Mutants of a minibinder against an acyl-CoA dehydrogenase/oxidase domain protein

The target is an acyl-CoA dehydrogenase/oxidase C-terminal domain-containing protein from Actinomycetota.

Target sequence: MLEFDHVAVGPDDLLEGDGDEITRAVLDRARIGTCAMVLGCCEEALAMAAAHVSEREQFGRPLSTNQGVALQAADAAIDTDGIRVTLQQAAWRLDNGLDISQAVPTAKWWAAEAGQRVVLTTQHLHGGTGADISHPAHRYFLWVLQLADSLGGAGTHLARLGSTIADGAS

Starting binder sequence: SIIAAGMLERGKRNPEDFLQLIEGASTERLREALEVAEEAEDADSPETRRVIRLLREELEERAAS

In silico complex, binder last:
């Protein structure tokens, strides 16, 4: 038996009509919430990676002056902006009862595809520090991979490993 | 910031790709890139002047909409 803790919906919250419509509304809100978690993790992962490469100048030539590093950080930032804008549009349409048939799939696609690109980039920018499982940057990296897999994008082996770790913590 | 420096470098290297990049960037991101470009040591170079012009035009267009 599959058990999950979904939004509690009492009998008085049921709308007159099709139960499948209520289920879709709950799922759409869950999907938007998942996209918001991806966004938050990407924002934090990017901020930590940017600070990391900027601070390494105290040991010689700073990584932030490497043009390849700067280009990678900019690309990840633009991907993060895409996640933010599409999510904000989907959430606004949902909250106003507007058509979400394109907005939610667009936000899901951005969160899944761009989110994975962002955290792979921030992982590489951290270098050896990014592999430290006790470091917050690594936790955000694993979380985004797991969340992207749950959105129906192509799963990664890292996302499945992150899911195993999260289950073990309970 | 490293992100703003990366956007400036992208614009200097490939103006066509830069136009697509700035369309996708947040207004805040564009303002930061403009500040870095205006304060760059090579701000008077043709490449950097072009980046500055493109950033200003986009920001003005967003302010008008």
């Amino acid at each position: 038996m599959l058990e999950f803790d979904h939004v509690a919906v009492g009998p008085d919250d049921l709308l007159e009509g099709d139960g499948d419509e209520i289920t879709r509304a709950v799922l759409d809100r869950a999907r938007i919430g998942t996209c918001a978690m991806v966004l938050g993790c990407c924002e934090e992962a990017l901020a930590m990676a940017a600070a990391h490469v900027s601070e390494r100048e105290q040991f010689g030539r700073p990584l932030s002056t490497n043009q390849g590093v700067a280009l990678q950080a900019a690309d990840a930032a633009i991907d993060t902006d895409g996640i933010r804008v599409t999510l904000q549009q989907a959430a606004w349409r949902l909250d106003n009862g507007l058509d979400i048939s394109q907005a939610v799939p667009t936000a899901k696609w951005w969160a899944a595809e761009a989110g994975q690109r962002v955290v792979l980039t921030t992982q590489h920018l951290h270098g050896g520090t990014g592999a430290d499982i006790s470091h917050p940057a690594h936790r955000y990296f694993l979380w985004v991979l797991q969340l992207a897999d749950s959105l129906g994008g192509a799963g990664t082996h890292l996302a499945r490993l992150g899911s195993t770790i999260a289950d073990g913590a309970s | 910031s490293i992100i703003a420096a990366g956007m400036l470098e992208r614009g200097k290297r490939n103006p066509e790709d830069f136009l697509q990049l700035i369309e996708g960037a947040s207004t805040e991101r564009l303002r930061e890139a403009l500040e870095v470009a205006e304060e760059a040591e090579d701000a008077d170079s043709p490449e950097t002047r072009r980046v500055i012009r493109l950033l200003r035009e986009e920001l003005e267009e967003r302010a008008a909409s």

Every structure and outcome described here is a computational prediction, and none has been measured.

The first mutant carries p.Ala5Asp in helix 1 of the binder, where Ala5 grazes target Ala70. The calculation favors it over the starting design, and it becomes the baseline, the design on which subsequent mutations are made and judged. Asp5 has the same marginal contact, so the interface offers no clear explanation for the gain.

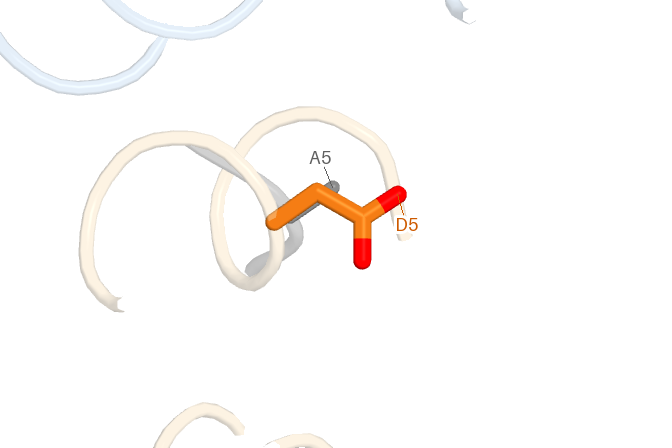
The p.Ala5Asp site, with the old side chain gray and the new one orange; target residues, blue in close-ups, are too distant to be drawn here. In every panel, a dashed line is a polar contact in that particular model; the text counts only contacts that most of the models share.

The mutation p.Arg13Tyr replaces a helix 1 arginine that hydrogen-bonds to target Gln67 and rests against target Leu71. It is strongly disfavored, and the binder can no longer be placed reliably. A rigid ring probably cannot reproduce the flexible reach and polar tip of arginine.

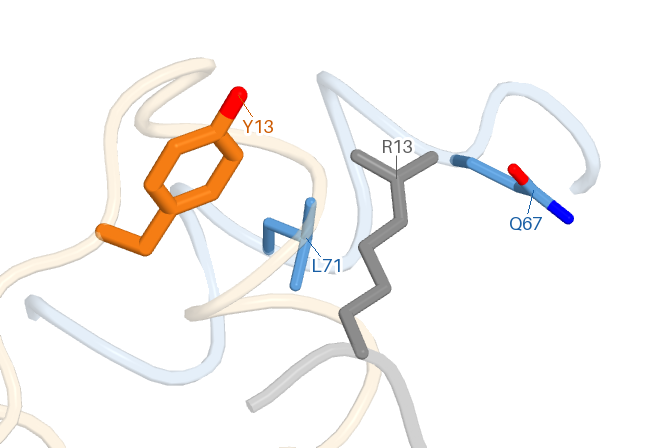
Binder p.Arg13Tyr with target Gln67 and Leu71.

In the same helix, p.Gly6Trp alters a glycine in faint contact with target Ala70, Leu71 and Ala74. The calculation strongly disfavors this mutant. No dependable binding arrangement emerges, which suggests that the helix lies too close to the target to admit an indole ring.

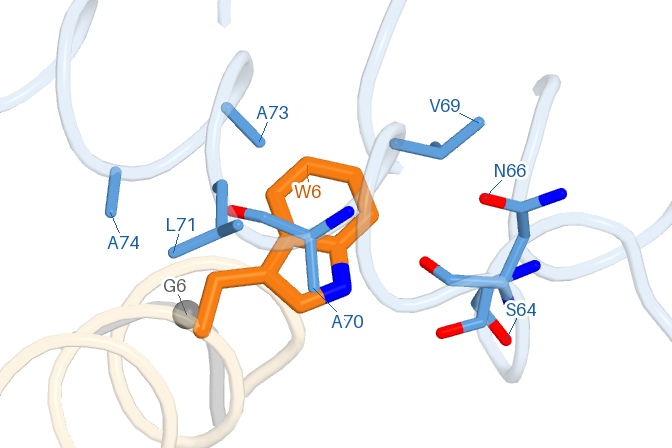
Binder p.Gly6Trp with target residues including Ala70, Leu71 and Ala74.

In helix 2, p.Gly24Val changes a glycine that skims target Ile78 and Asp81. The mutant is favored, and Val24 joins Asp5 in the baseline. Valine packs against both target residues, probably filling space that glycine leaves empty.

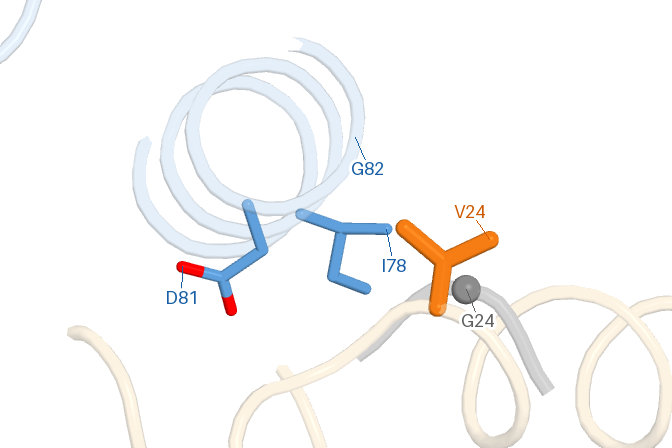
Binder p.Gly24Val beside target Ile78, Asp81 and Gly82.

A double mutant combines p.Ile2Tyr and p.Glu9Gln in helix 1. Ile2 sits against target Ala50, Val53 and Ala70, and Glu9 against target Leu71. The pair is strongly disfavored. On the target, Tyr2 keeps Val53, exchanges the alanines for Glu57 and Val69, and hydrogen-bonds to Asn66, while Gln9 only brushes target Gln67 and Leu71. A poorer fit to the nonpolar patch may be responsible, but the two effects cannot be separated.

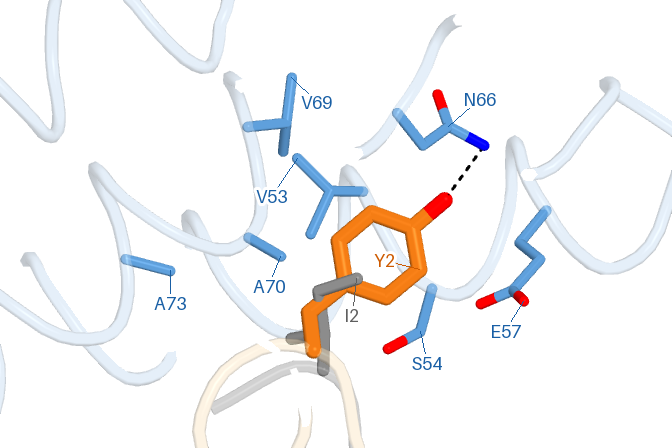
Binder p.Ile2Tyr with target residues including Val53, Glu57, Asn66 and Val69.

The mutation p.Ala64Ser lies in helix 4, where Ala64 has no persistent contact with the target. The calculation is indifferent to it, and the baseline keeps alanine. Ser64 also stays out of the interface, which likely explains the neutral result.

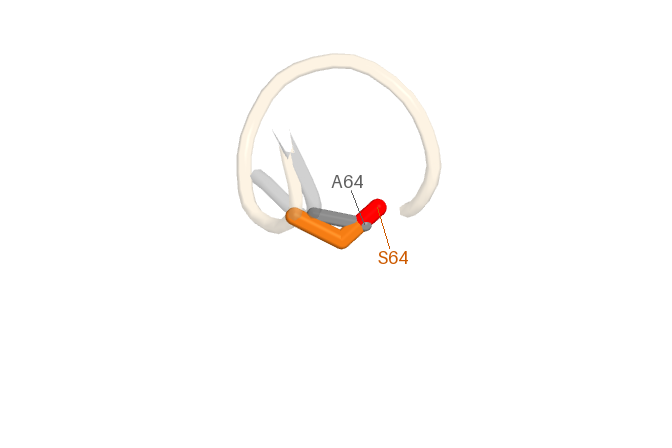
Binder p.Ala64Ser, with no target residue near enough to be drawn.

With p.Gly6Ile, a branched side chain replaces the glycine that grazes target Ala70, Leu71 and Ala74. This mutant is strongly disfavored. Its position on the target is uncertain, consistent with isoleucine also crowding a narrow gap.

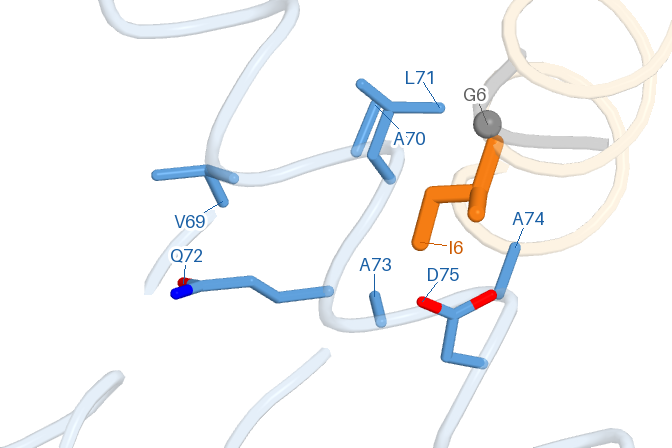
Binder p.Gly6Ile with target residues Val69 through Asp75.

Another mutant pairs p.Ile2Arg with p.Leu21Ile. Ile2 contacts target Ala50, Val53 and Ala70, while Leu21 in helix 2 leans on target Ile78. The calculation strongly disfavors the combination. Arg2 moves to target Ser64 and Ile21 retains target Ile78. Elsewhere, binder Glu9 gains a hydrogen bond to target Gln67, and binder Val24 loses its packing against target Ile78. A charged residue abandoning the nonpolar patch is a plausible cause, although neither mutation is tested alone.

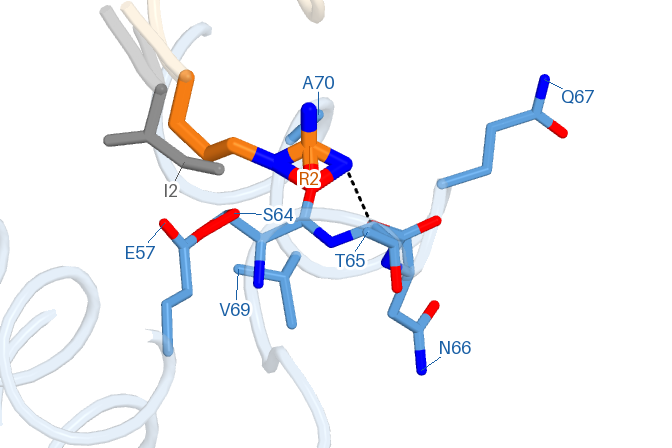
Binder p.Ile2Arg with target residues including Glu57, Ser64 and Ala70.

The mutations p.Ile3Ser and p.Met7Trp are made together in helix 1, where Ile3 nestles against target Leu46, Ala73 and Ala77, and Met7 lightly touches target Ala74. The mutant is strongly disfavored and yields no trustworthy model of the complex. Lost hydrophobic packing at position 3, excess bulk at position 7, or both could account for this.

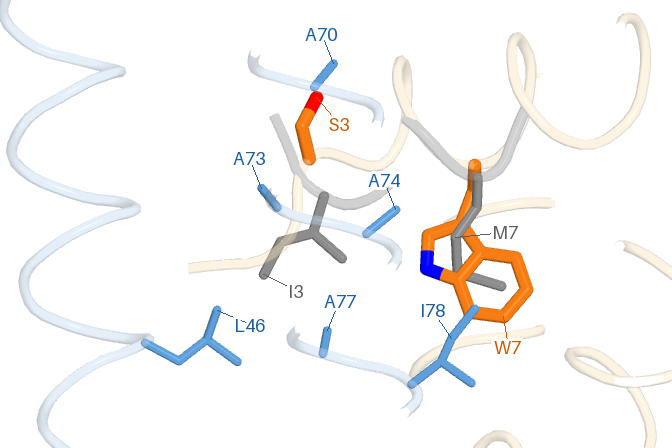
Binder p.Ile3Ser and p.Met7Trp with target residues including Leu46, Ala73, Ala74 and Ala77.

The single mutation p.Ile2Trp replaces the isoleucine lying against target Ala50, Val53 and Ala70. It is strongly disfavored by the calculation, which finds no reliable placement for the binder. Together with the tyrosine and arginine mutants, this suggests that the patch suits a compact aliphatic side chain.

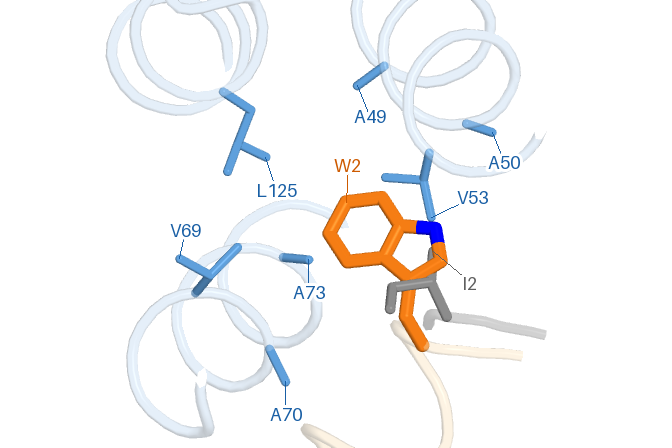
Binder p.Ile2Trp with target residues including Ala50, Val53 and Ala70.

In helix 2, p.Val24Ala shortens the side chain that packs against target Ile78 and Asp81. The calculation disfavors it. Alanine scarcely reaches either residue, much like the original glycine, supporting the inference that valine helps by filling space.

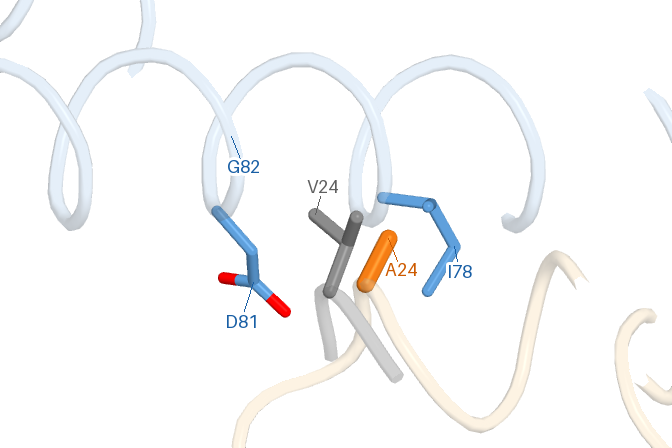
Binder p.Val24Ala beside target Ile78, Asp81 and Gly82.

The mutation p.Arg29Leu falls in helix 3. Arg29 packs against target Ala77 and Asp81 and forms a salt bridge with the latter, while lying near the like charge of target Arg84. The mutant is strongly disfavored. Leu29 makes only glancing contact with target Ala77, Ile78 and Asp81, although binder Met7 now packs against target Ala74. The lost salt bridge and packing appear to outweigh any relief of charge repulsion.

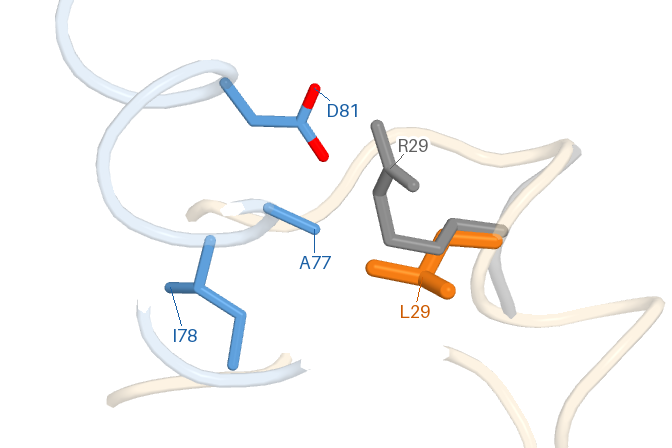
Binder p.Arg29Leu with target Ala77, Ile78 and Asp81.

In the loop between helices 2 and 3, p.Ser26Pro changes a residue whose backbone hydrogen-bonds to target Asp81. This mutant is disfavored. Pro26 loses the bond and merely skims target Asp81 and Arg84, probably because proline has no backbone amide hydrogen to donate. Binder Val24 also ceases to pack against target Ile78.

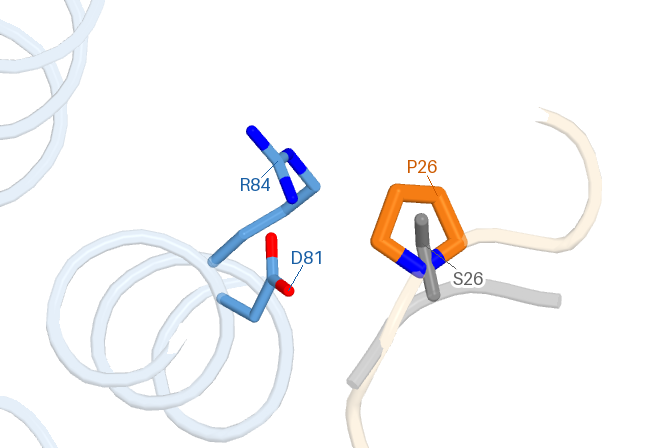
Binder p.Ser26Pro with target Asp81 and Arg84.

The neighboring mutation p.Ala25Tyr enlarges a loop residue in slight contact with target Asp81. The calculation disfavors it. Tyr25 nevertheless packs against target Ala77 and Ile78 and hydrogen-bonds to the backbone of target Ala74, so the contacts do not explain the result.

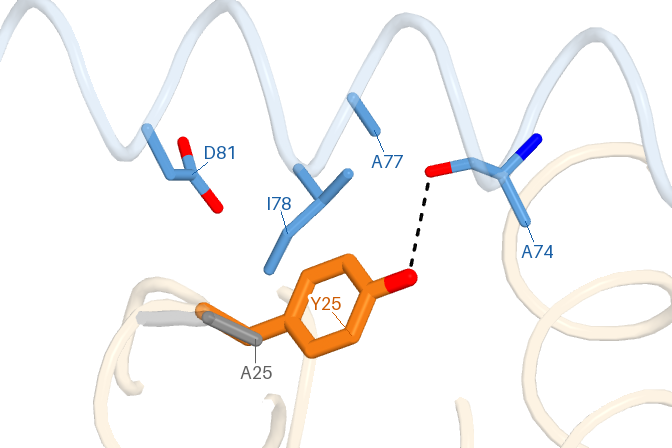
Binder p.Ala25Tyr with target Ala74, Ala77, Ile78 and Asp81.

With p.Gly6Ala, a methyl group is added where glycine lightly meets target Ala70, Leu71 and Ala74. The mutant is disfavored. Ala6 packs against target Ala74, and the binder shifts. Its Ile2 trades target Ala50 and Val53 for Leu71 and Ala74, and its Ile3 trades target Leu46 for Ala74. Even a methyl group seems enough to push helix 1 out of place.

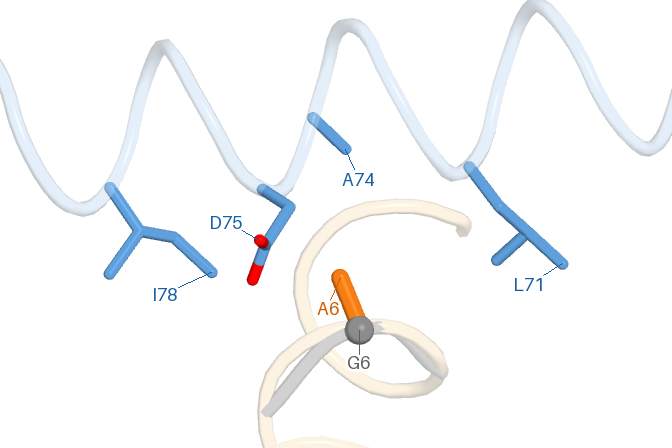
Binder p.Gly6Ala with target Leu71, Ala74, Asp75 and Ile78.

Two helix 2 mutations, p.Leu21Ala and p.Val24Trp, are combined next. Both old residues rest on target Ile78, and Val24 also contacts target Asp81. The calculation favors the pair, and both enter the baseline. Ala21 still packs against target Ile78, while Trp24 extends to target Gly82 and Trp110. The indole may benefit from the open surface over a glycine and from an aromatic partner, and the smaller Ala21 may give it room, but neither mutation can be credited alone.

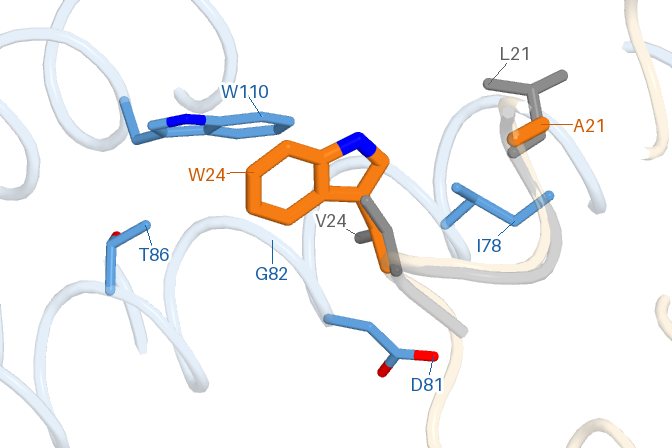
Binder p.Leu21Ala and p.Val24Trp with target residues including Ile78, Gly82 and Trp110.

On this baseline, p.Gly6Val replaces the glycine that brushes target Ala70, Leu71 and Ala74. It is strongly disfavored, leaving the binding arrangement unresolved. Crowding would fit the whole series at this position, since alanine displaces the binder and valine, isoleucine and tryptophan cost still more.

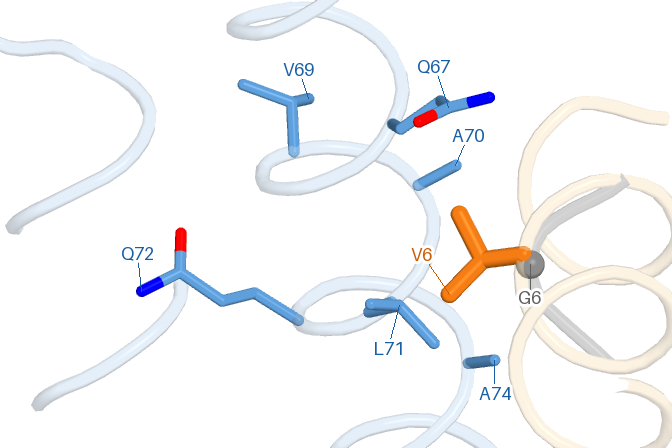
Binder p.Gly6Val with target residues including Ala70, Leu71 and Ala74.

A further mutant joins p.Trp24Val to p.Ala25Tyr. Trp24 lies against target Gly82 and Trp110, and Ala25 grazes target Ile78 and Asp81. The calculation disfavors this pair. Val24 returns to target Ile78 and Asp81, and Tyr25 again packs against target Ala77 and Ile78 and bonds to the target Ala74 backbone. Meanwhile, binder Ile3 loses target Ala77, and binder Ala21 loses target Ile78. Tyrosine may compete with these neighbors for the same surface, and removing the indole may add to the cost.

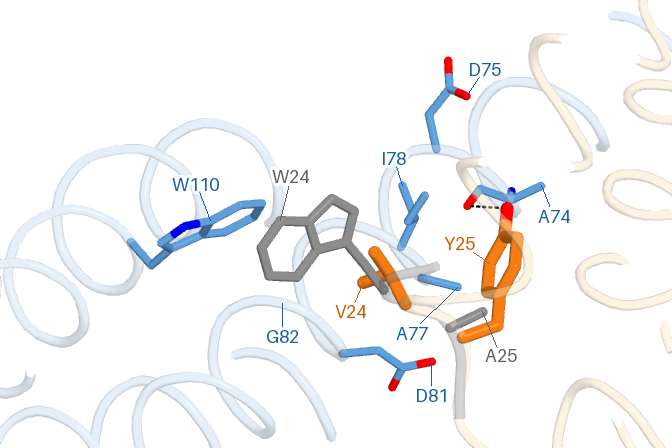
Binder p.Trp24Val and p.Ala25Tyr with target residues including Ala74, Ala77, Ile78, Asp81 and Trp110.

The best design overall carries p.Ala5Asp, p.Leu21Ala and p.Gly24Trp. The calculation strongly favors it over the starting design and predicts its interface with confidence.

Final binder sequence: SIIADGMLERGKRNPEDFLQAIEWASTERLREALEVAEEAEDADSPETRRVIRLLREELEERAAS

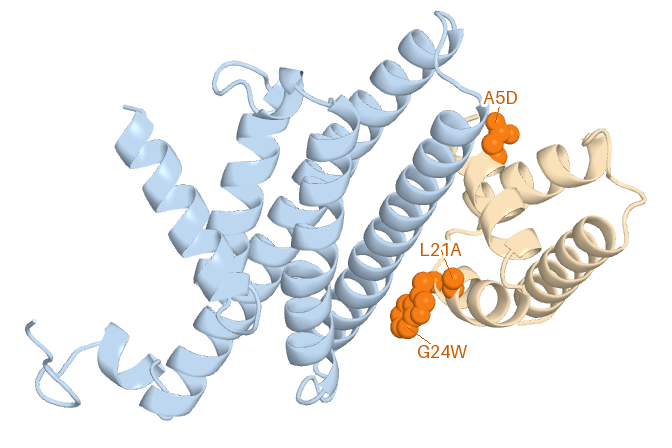
The final complex, with the target pale blue, the binder pale orange and the side chains that differ from the start as orange spheres.

Against this target, the predictions favor a binder whose first helix fits closely onto a largely nonpolar helical surface. Binder positions 2 and 3 appear to need medium-sized aliphatic side chains, with Ile2 on target Ala50, Val53 and Ala70, and Ile3 on target Leu46, Ala73 and Ala77, although position 3 is varied only in a double mutant. Glycine is preferred at position 6. Position 24 rewards hydrophobic bulk: valine is favored over glycine and alanine, and tryptophan reaching target Gly82 and Trp110 does better still when paired with binder Ala21. Aspartate is favored at position 5 for reasons the contacts leave open.

Around this core, the predictions favor keeping binder Arg13 for its hydrogen bond to target Gln67, and both the backbone amide of binder Ser26 and the positive charge of binder Arg29 for target Asp81. In the final model, binder Glu9 also rests against target Gln67 and Leu71, and binder Arg10, which is never varied, forms a salt bridge with target Asp75. The predictions argue against an added side chain at binder position 6, aromatic or positively charged residues at 2, tyrosine at 13 or 25, proline at 26 and leucine at 29.